# Tuning a minibinder against an ExsA-like regulatory domain

The target is an ExsA-like N-terminal regulatory domain-containing protein from the Telluria group of bacteria. Its binding site combines a helix near the N-terminus, strands rich in hydrophobic residues, and loops bearing charged side chains.

Target sequence: MTLKATQAELYAMEGVAPILAGEHSCILRKTLKHNLDNKAIHIGTPLIMYVAQGQQFISDSAGLHYVVDEGQMVFLSPGAYNVSHRVTAHASFDAMLLFIDRQLVEKCLSDAATDNPPPSDDGKRILYAGEQIRRYMDAQEYVYRNACCNDALLELKLLELLHLIALQDPAQQLLRAMLSGASDAA

The binder has 63 residues and meets this site with two helices.

Starting binder: SSSFRELAEIFFLAEEYRELAKKIEREGDDADEDDKEELARLLKKLEKGMKKHPDELQQFINN

All structures and binding outcomes here come from computation, with nothing measured. Each design adds mutations to the running best binder, and they carry forward only if predicted binding improves.

## Design 1

Should tryptophan in place of both Pro54 and Asn62 go into affinity maturation? Yes; the pair is predicted to boost binding and becomes the running best.

At the end of the binder's second helix, Asn62 touched the target's Leu32. Trp62 instead reaches a hydrophobic pocket lined by target residues Ile41, Leu47, Met49, Val83 and Leu97. Earlier in that helix, Trp54 meets the target's Glu9, where proline had no lasting contact. Filling the pocket plausibly helps, though neither mutation is tested alone.

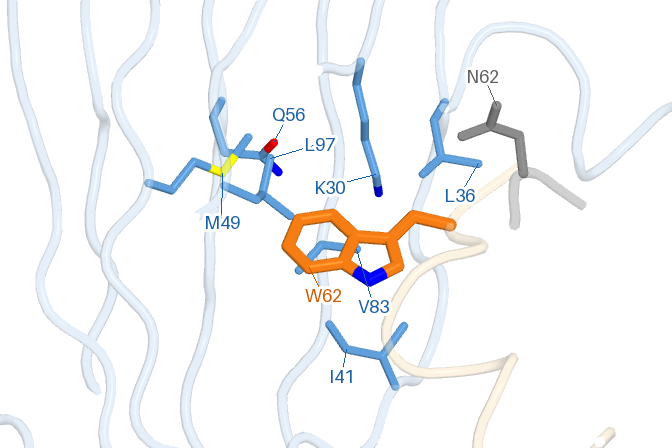
Tryptophan (orange) in place of Asn62 (gray), with target residues including Ile41, Met49 and Val83 in blue. In every panel, a dashed line is a polar contact in that particular model; the discussion ignores those that don't recur across predictions.

## Design 2

Are tryptophan in place of Phe11, asparagine in place of Arg18 and isoleucine in place of Phe60 harmful or helpful? Harmful, by prediction.

Trp11 keeps the old ring's contacts and adds hydrogen bonds to the target backbone, while Asn18 loses the target's Glu14 and Ile60 loses its Cys26. The shorter side chains may give up more than tryptophan gains.

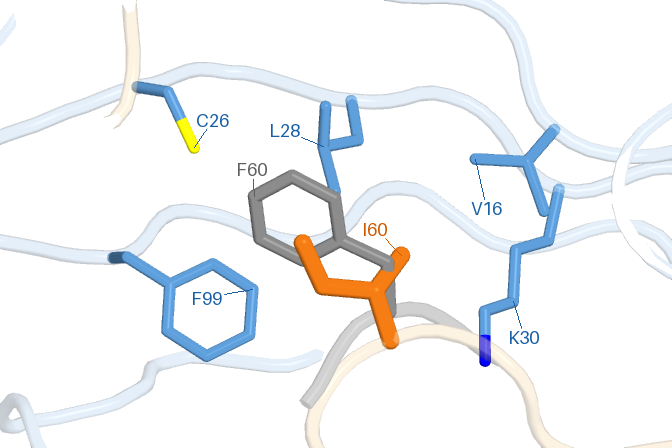
Isoleucine in place of Phe60, near target Cys26, Leu28 and Phe99.

## Design 3

Would isoleucine in place of Phe11, arginine in place of Lys51 and tyrosine in place of Phe60 help or hurt? Neither, really, in the model.

Ile11 keeps the target's Val16 and Pro18 but loses Met13. Tyr60 keeps the target's Phe99 but loses Cys26 and Leu28, and Arg51 hardly engages. The remaining hydrophobic contact apparently suffices.

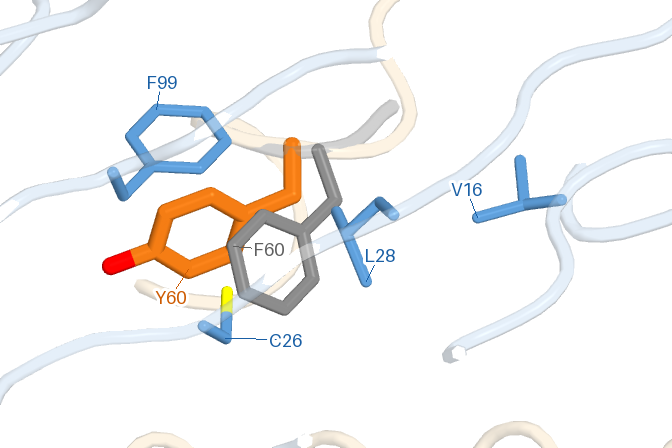
Tyrosine in place of Phe60, near target Cys26, Leu28 and Phe99.

## Design 4

Are lysine in place of Arg18 and valine in place of Ile61 worth keeping? They are optional; predicted binding seems unaffected.

Lys18 loses arginine's hydrogen bond to the backbone of target Leu10, and the smaller Val61 holds the target's Ala12 but releases Met13. Neither lost contact appears essential.

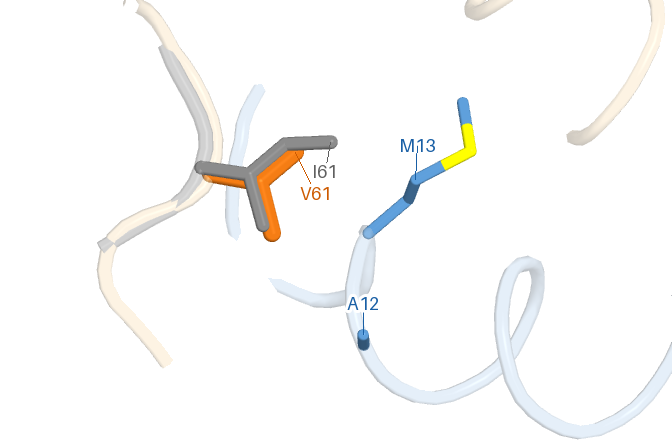
Valine in place of Ile61, beside target Ala12 and Met13.

## Design 5

Are tyrosine in place of Trp54 and aspartate in place of Phe60 harmful or helpful to the complex? Very harmful, the prediction says.

Phe60 lay against the target's Cys26, Leu28 and Phe99. Asp60 abandons them, Tyr54 only grazes the target's Glu9, and the binder shifts. A likely cause is the cost of burying a charge against this oily patch.

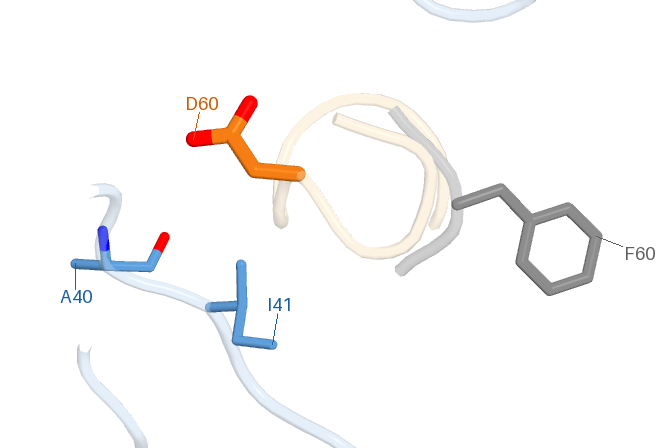
Aspartate in place of Phe60, near target Ala40 and Ile41, with the old binder overlaid on the new pose.

## Design 6

Would arginine in place of Phe12 and phenylalanine in place of Trp54 help or hurt? Neither; computed binding is about the same.

Arg12 gives up the target's Pro18 and Cys148, and Phe54 leaves its Glu9. These contacts seem dispensable, which hints that Trp62 mattered more in design 1.

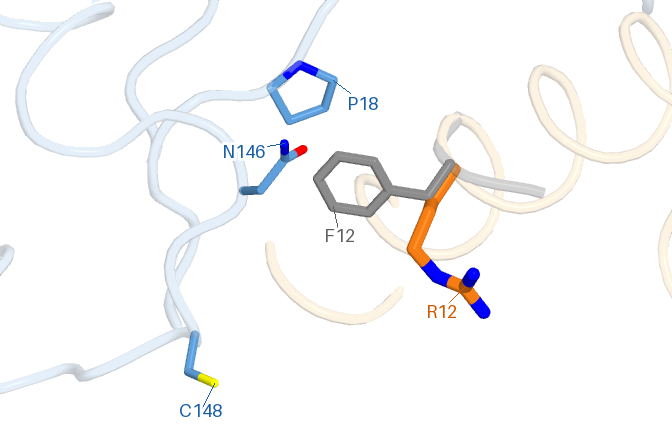
Arginine in place of Phe12, near target Pro18, Asn146 and Cys148.

## Design 7

Should isoleucine in place of Ser3 and tyrosine in place of Arg18 go forward? No; they are expected to undermine binding badly.

Ile3 still touches the target's Glu23, and Tyr18 adds contacts with its Leu10 and Glu14. However, the binder's Arg5 loses its salt bridge to that Glu23, and binder Ala14 parts from target Met13. Those losses may contribute, but they don't clearly explain so large a drop.

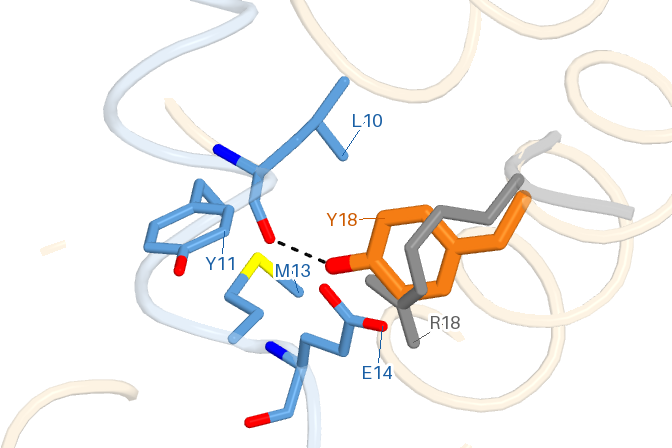
Tyrosine in place of Arg18, beside target Leu10, Tyr11 and Glu14.

## Design 8

Are tryptophan in place of Tyr17 and leucine in place of Asn63 harmful or helpful? Helpful in the model, making this the running best.

The binder's last residue, Asn63, hydrogen-bonded to the backbone of target Ala12. Leu63 instead enters the target's pocket at Ile41, Leu47, Val83 and Leu97, while binder Trp62 moves over to target Leu36 and Lys39. Trp17 trades a hydrogen bond to target Gln7 for packing. The gain may come from the tail covering more hydrophobic surface.

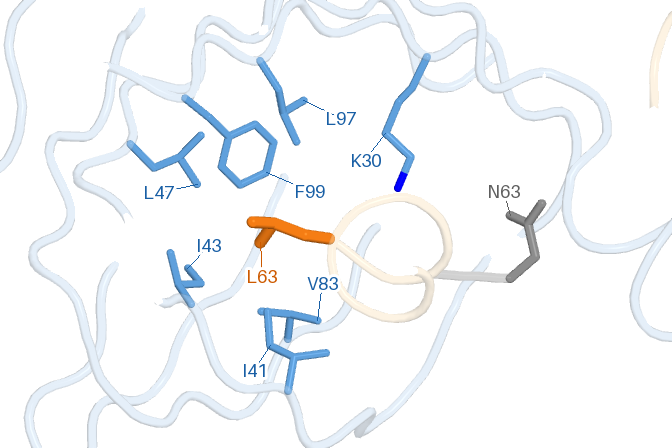
Leucine in place of Asn63, among target Ile41, Leu47, Val83 and Leu97, with the old binder overlaid on the new pose.

## Design 9

Would methionine in place of Phe4 and serine in place of Gln59 help or hurt? Neither, really, by prediction.

Met4 preserves the backbone hydrogen bonds to target Gly22 and Glu23 and fits the same niche, which includes His24, Cys26 and Phe99. Binder Ser59 still touches that Phe99. A flexible hydrophobic chain can apparently stand in for the ring.

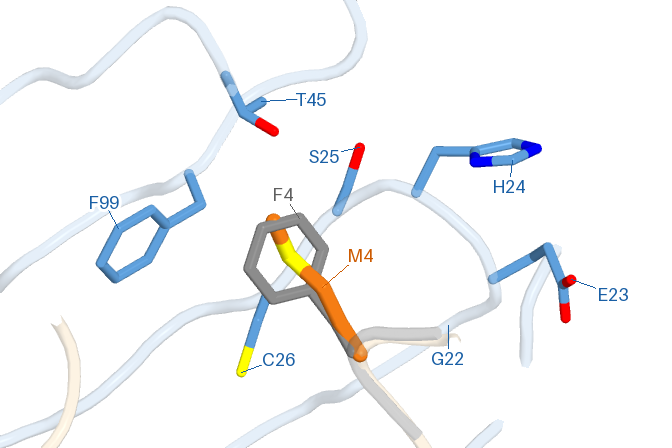
Methionine in place of Phe4, among target His24, Cys26, Thr45 and Phe99.

## Design 10

Do isoleucine in place of Phe12 and leucine in place of Trp17 belong in affinity maturation? They are optional; modelled binding hardly moves.

Ile12 loses the target's Pro18, while Leu17 leaves its Gln7 and only brushes Leu10. Large rings seem unnecessary at these first-helix positions, which points toward Leu63 in design 8.

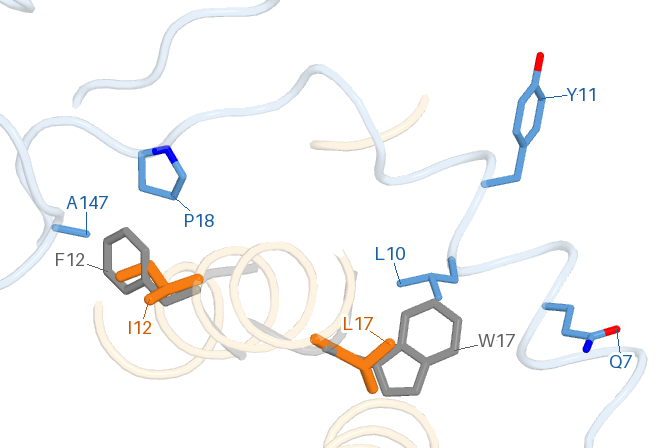
Isoleucine in place of Phe12 and leucine in place of Trp17, with target Gln7, Leu10 and Pro18.

## Design 11

Are phenylalanine in place of Arg18, leucine in place of Met50 and methionine in place of Phe60 harmful or helpful? They are predicted to be helpful, and all three join the running best.

Phe18 exchanges a hydrogen bond for packing along the target's Leu10 and Tyr11, still touching Glu14. Leu50 sits more loosely against that helix than methionine did. Met60 retains target Leu28 and Phe99, and binder Gln59 regains a hydrogen bond to the backbone of target Gly44. Methionine's flexibility may help its neighbors settle, but no single mutation can take the credit.

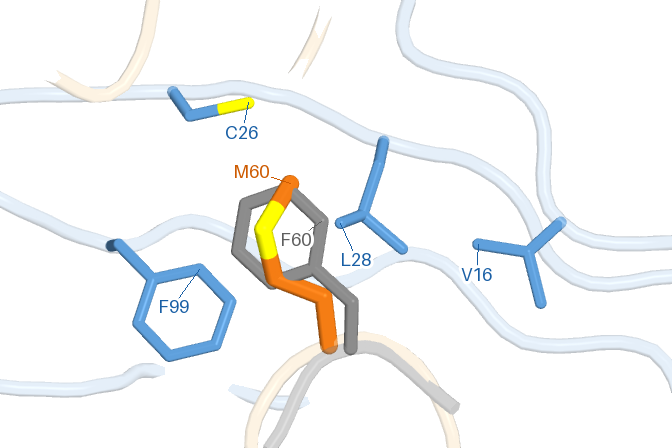
Methionine in place of Phe60, near target Cys26, Leu28 and Phe99.

## Design 12

Would glutamine in place of Phe4, aspartate in place of Trp62 and asparagine in place of Leu63 help or hurt? Hurt, and severely, according to the prediction.

The binder can no longer be placed reliably, so its new contacts are unknown. Polar side chains probably remove the hydrophobic anchors at both ends of the chain.

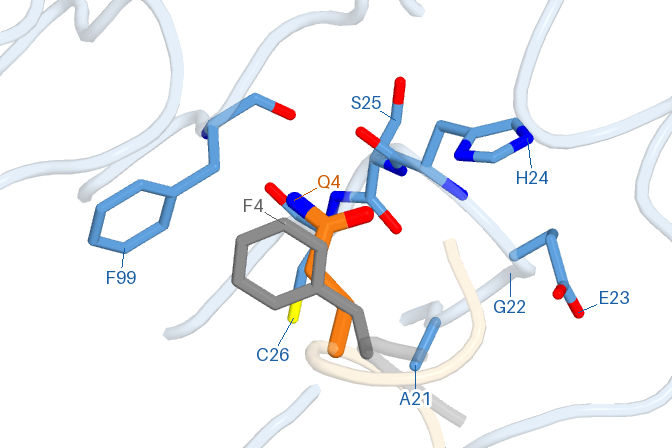
Glutamine in place of Phe4, overlaid on the earlier pose near target His24, Cys26 and Phe99.

## Design 13

Should arginine in place of both Phe18 and Lys22 be kept? It is optional; computed binding seems unchanged.

Arg18 restores the hydrogen bond to target Leu10 and Arg22 forms a salt bridge with target Glu14, while binder Glu15 loses its bridge to target Arg145. Polar contacts here seem to serve about as well as the ring.

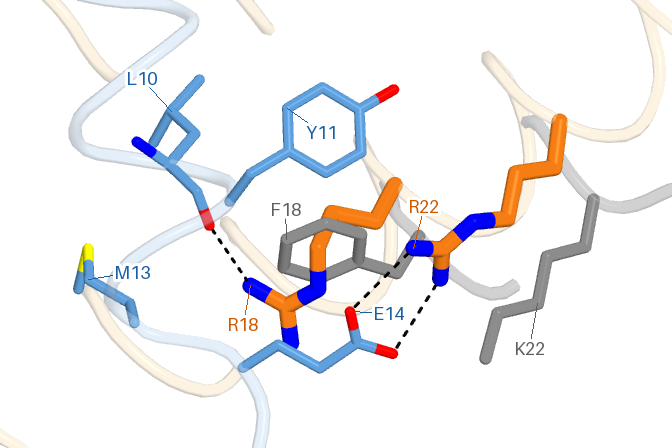
Arginine in place of Phe18 and Lys22, beside target Leu10, Tyr11 and Glu14.

## Design 14

Are arginine in place of Phe18 and asparagine in place of Trp62 harmful or helpful? Neither; the predicted effect is roughly neutral.

Arg18 again bonds to target Leu10. Asn62 keeps the target's Lys39 but loses Ala12, Leu36 and Ile41. With binder Leu63 now filling the pocket, the neighboring tryptophan appears expendable.

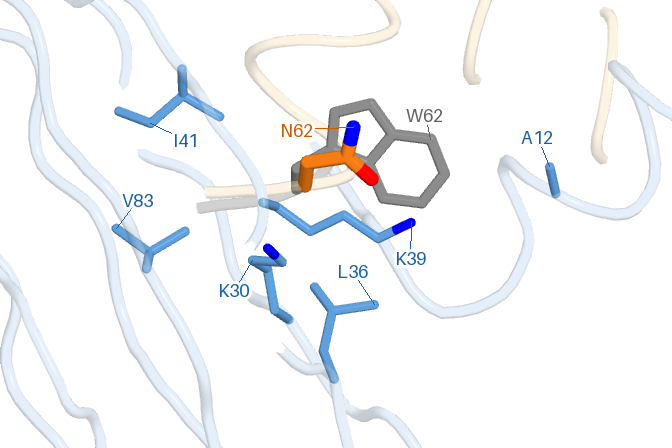
Asparagine in place of Trp62, near target Leu36, Lys39 and Ile41.

## Design 15

Would lysine in place of Ser3 and tyrosine in place of Gln59 help or hurt the interaction? Hurt, by a wide computed margin.

Lys3 draws away from the target's Glu23 despite their opposite charges. Tyr59 gains target Ile41 but forfeits the hydrogen bond to Gly44. Earlier designs managed without that bond, so added bulk at either position may be the problem.

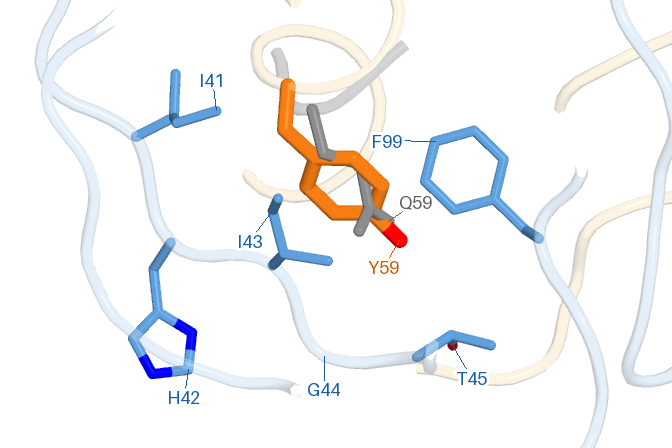
Tyrosine in place of Gln59, near target Ile41, Gly44 and Phe99.

## Design 16

Should leucine in place of Ile10 and lysine in place of Leu63 go forward? No; predicted binding falls sharply.

No dependable bound arrangement emerges. Ile10 rested on the target's Met13, and leucine is a mild substitute, so suspicion falls on putting a charge where Leu63 filled the hydrophobic pocket.

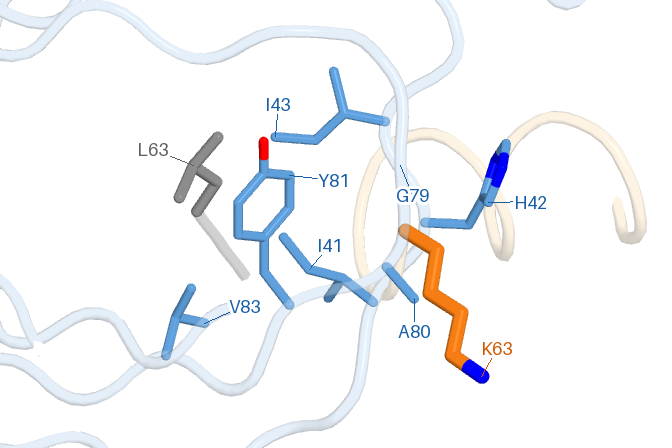
Lysine in place of Leu63, overlaid on the earlier pose near target Ile41, Ile43 and Val83.

## Design 17

Are histidine in place of Phe4, glycine in place of Ile10 and arginine in place of Ala14 harmful or helpful? Strongly harmful, in the model.

The complex is too uncertain to read contacts from. Histidine is more polar than the ring it replaces, glycine can destabilize a helix, and arginine may crowd the target's Met13, where alanine fitted. Any of these could contribute.

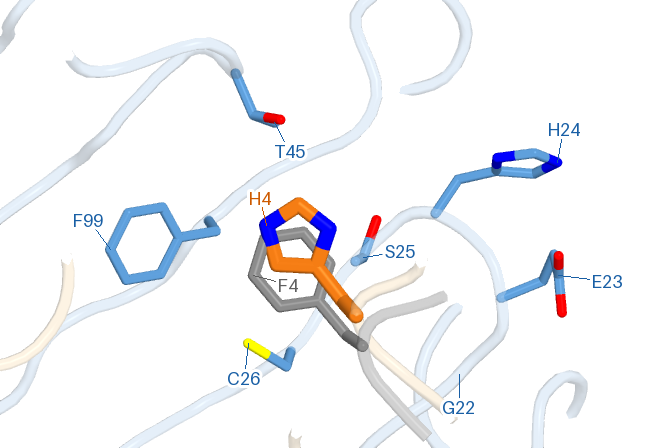
Histidine in place of Phe4, with target His24, Cys26, Thr45 and Phe99.

## The final binder

Design 11 is the overall best, carrying Trp17, Phe18, Leu50, Trp54, Met60, Trp62 and Leu63. Its predicted binding is far better than the starting binder's, and its interface is modelled with confidence.

Final sequence: SSSFRELAEIFFLAEEWFELAKKIEREGDDADEDDKEELARLLKKLEKGLKKHWDELQQMIWL

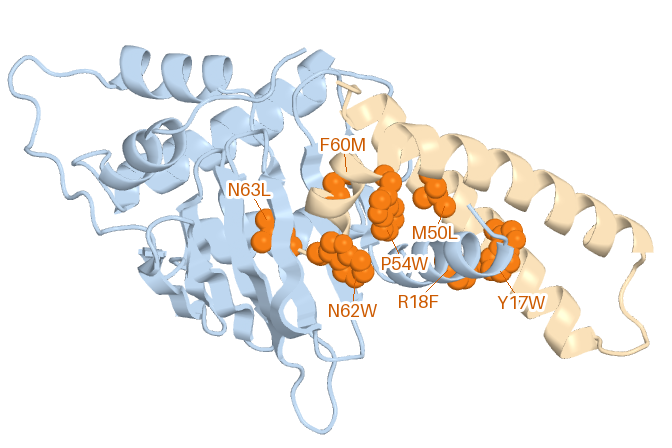
The final complex, with the target pale blue, the binder pale orange and the mutated side chains as orange spheres.

## What this target wants

The predictions favor hydrophobic anchors at both ends of the binder. Near the N-terminus, phenylalanine or methionine suits position 4, next to Arg5 and its salt bridges with target Glu23 and Asp151. At the C-terminus, leucine at 63 fills the pocket around target Ile41, Leu47, Val83 and Leu97, while methionine or an aromatic ring at 60 covers target Phe99.

Between the anchors, the favored designs keep nonpolar side chains at binder positions 10, 11, 14 and 61, around target Met13. Positions 12, 17, 18 and 54 are more forgiving, as is 62 once Leu63 is present.

The predictions argue against aspartate at 60, charged or polar residues in place of Leu63, and polar residues at 4. They also suggest caution with bulky side chains at 3, 14 and 59. Each warning comes from mutations made in combination, so the blame on any one position remains an inference.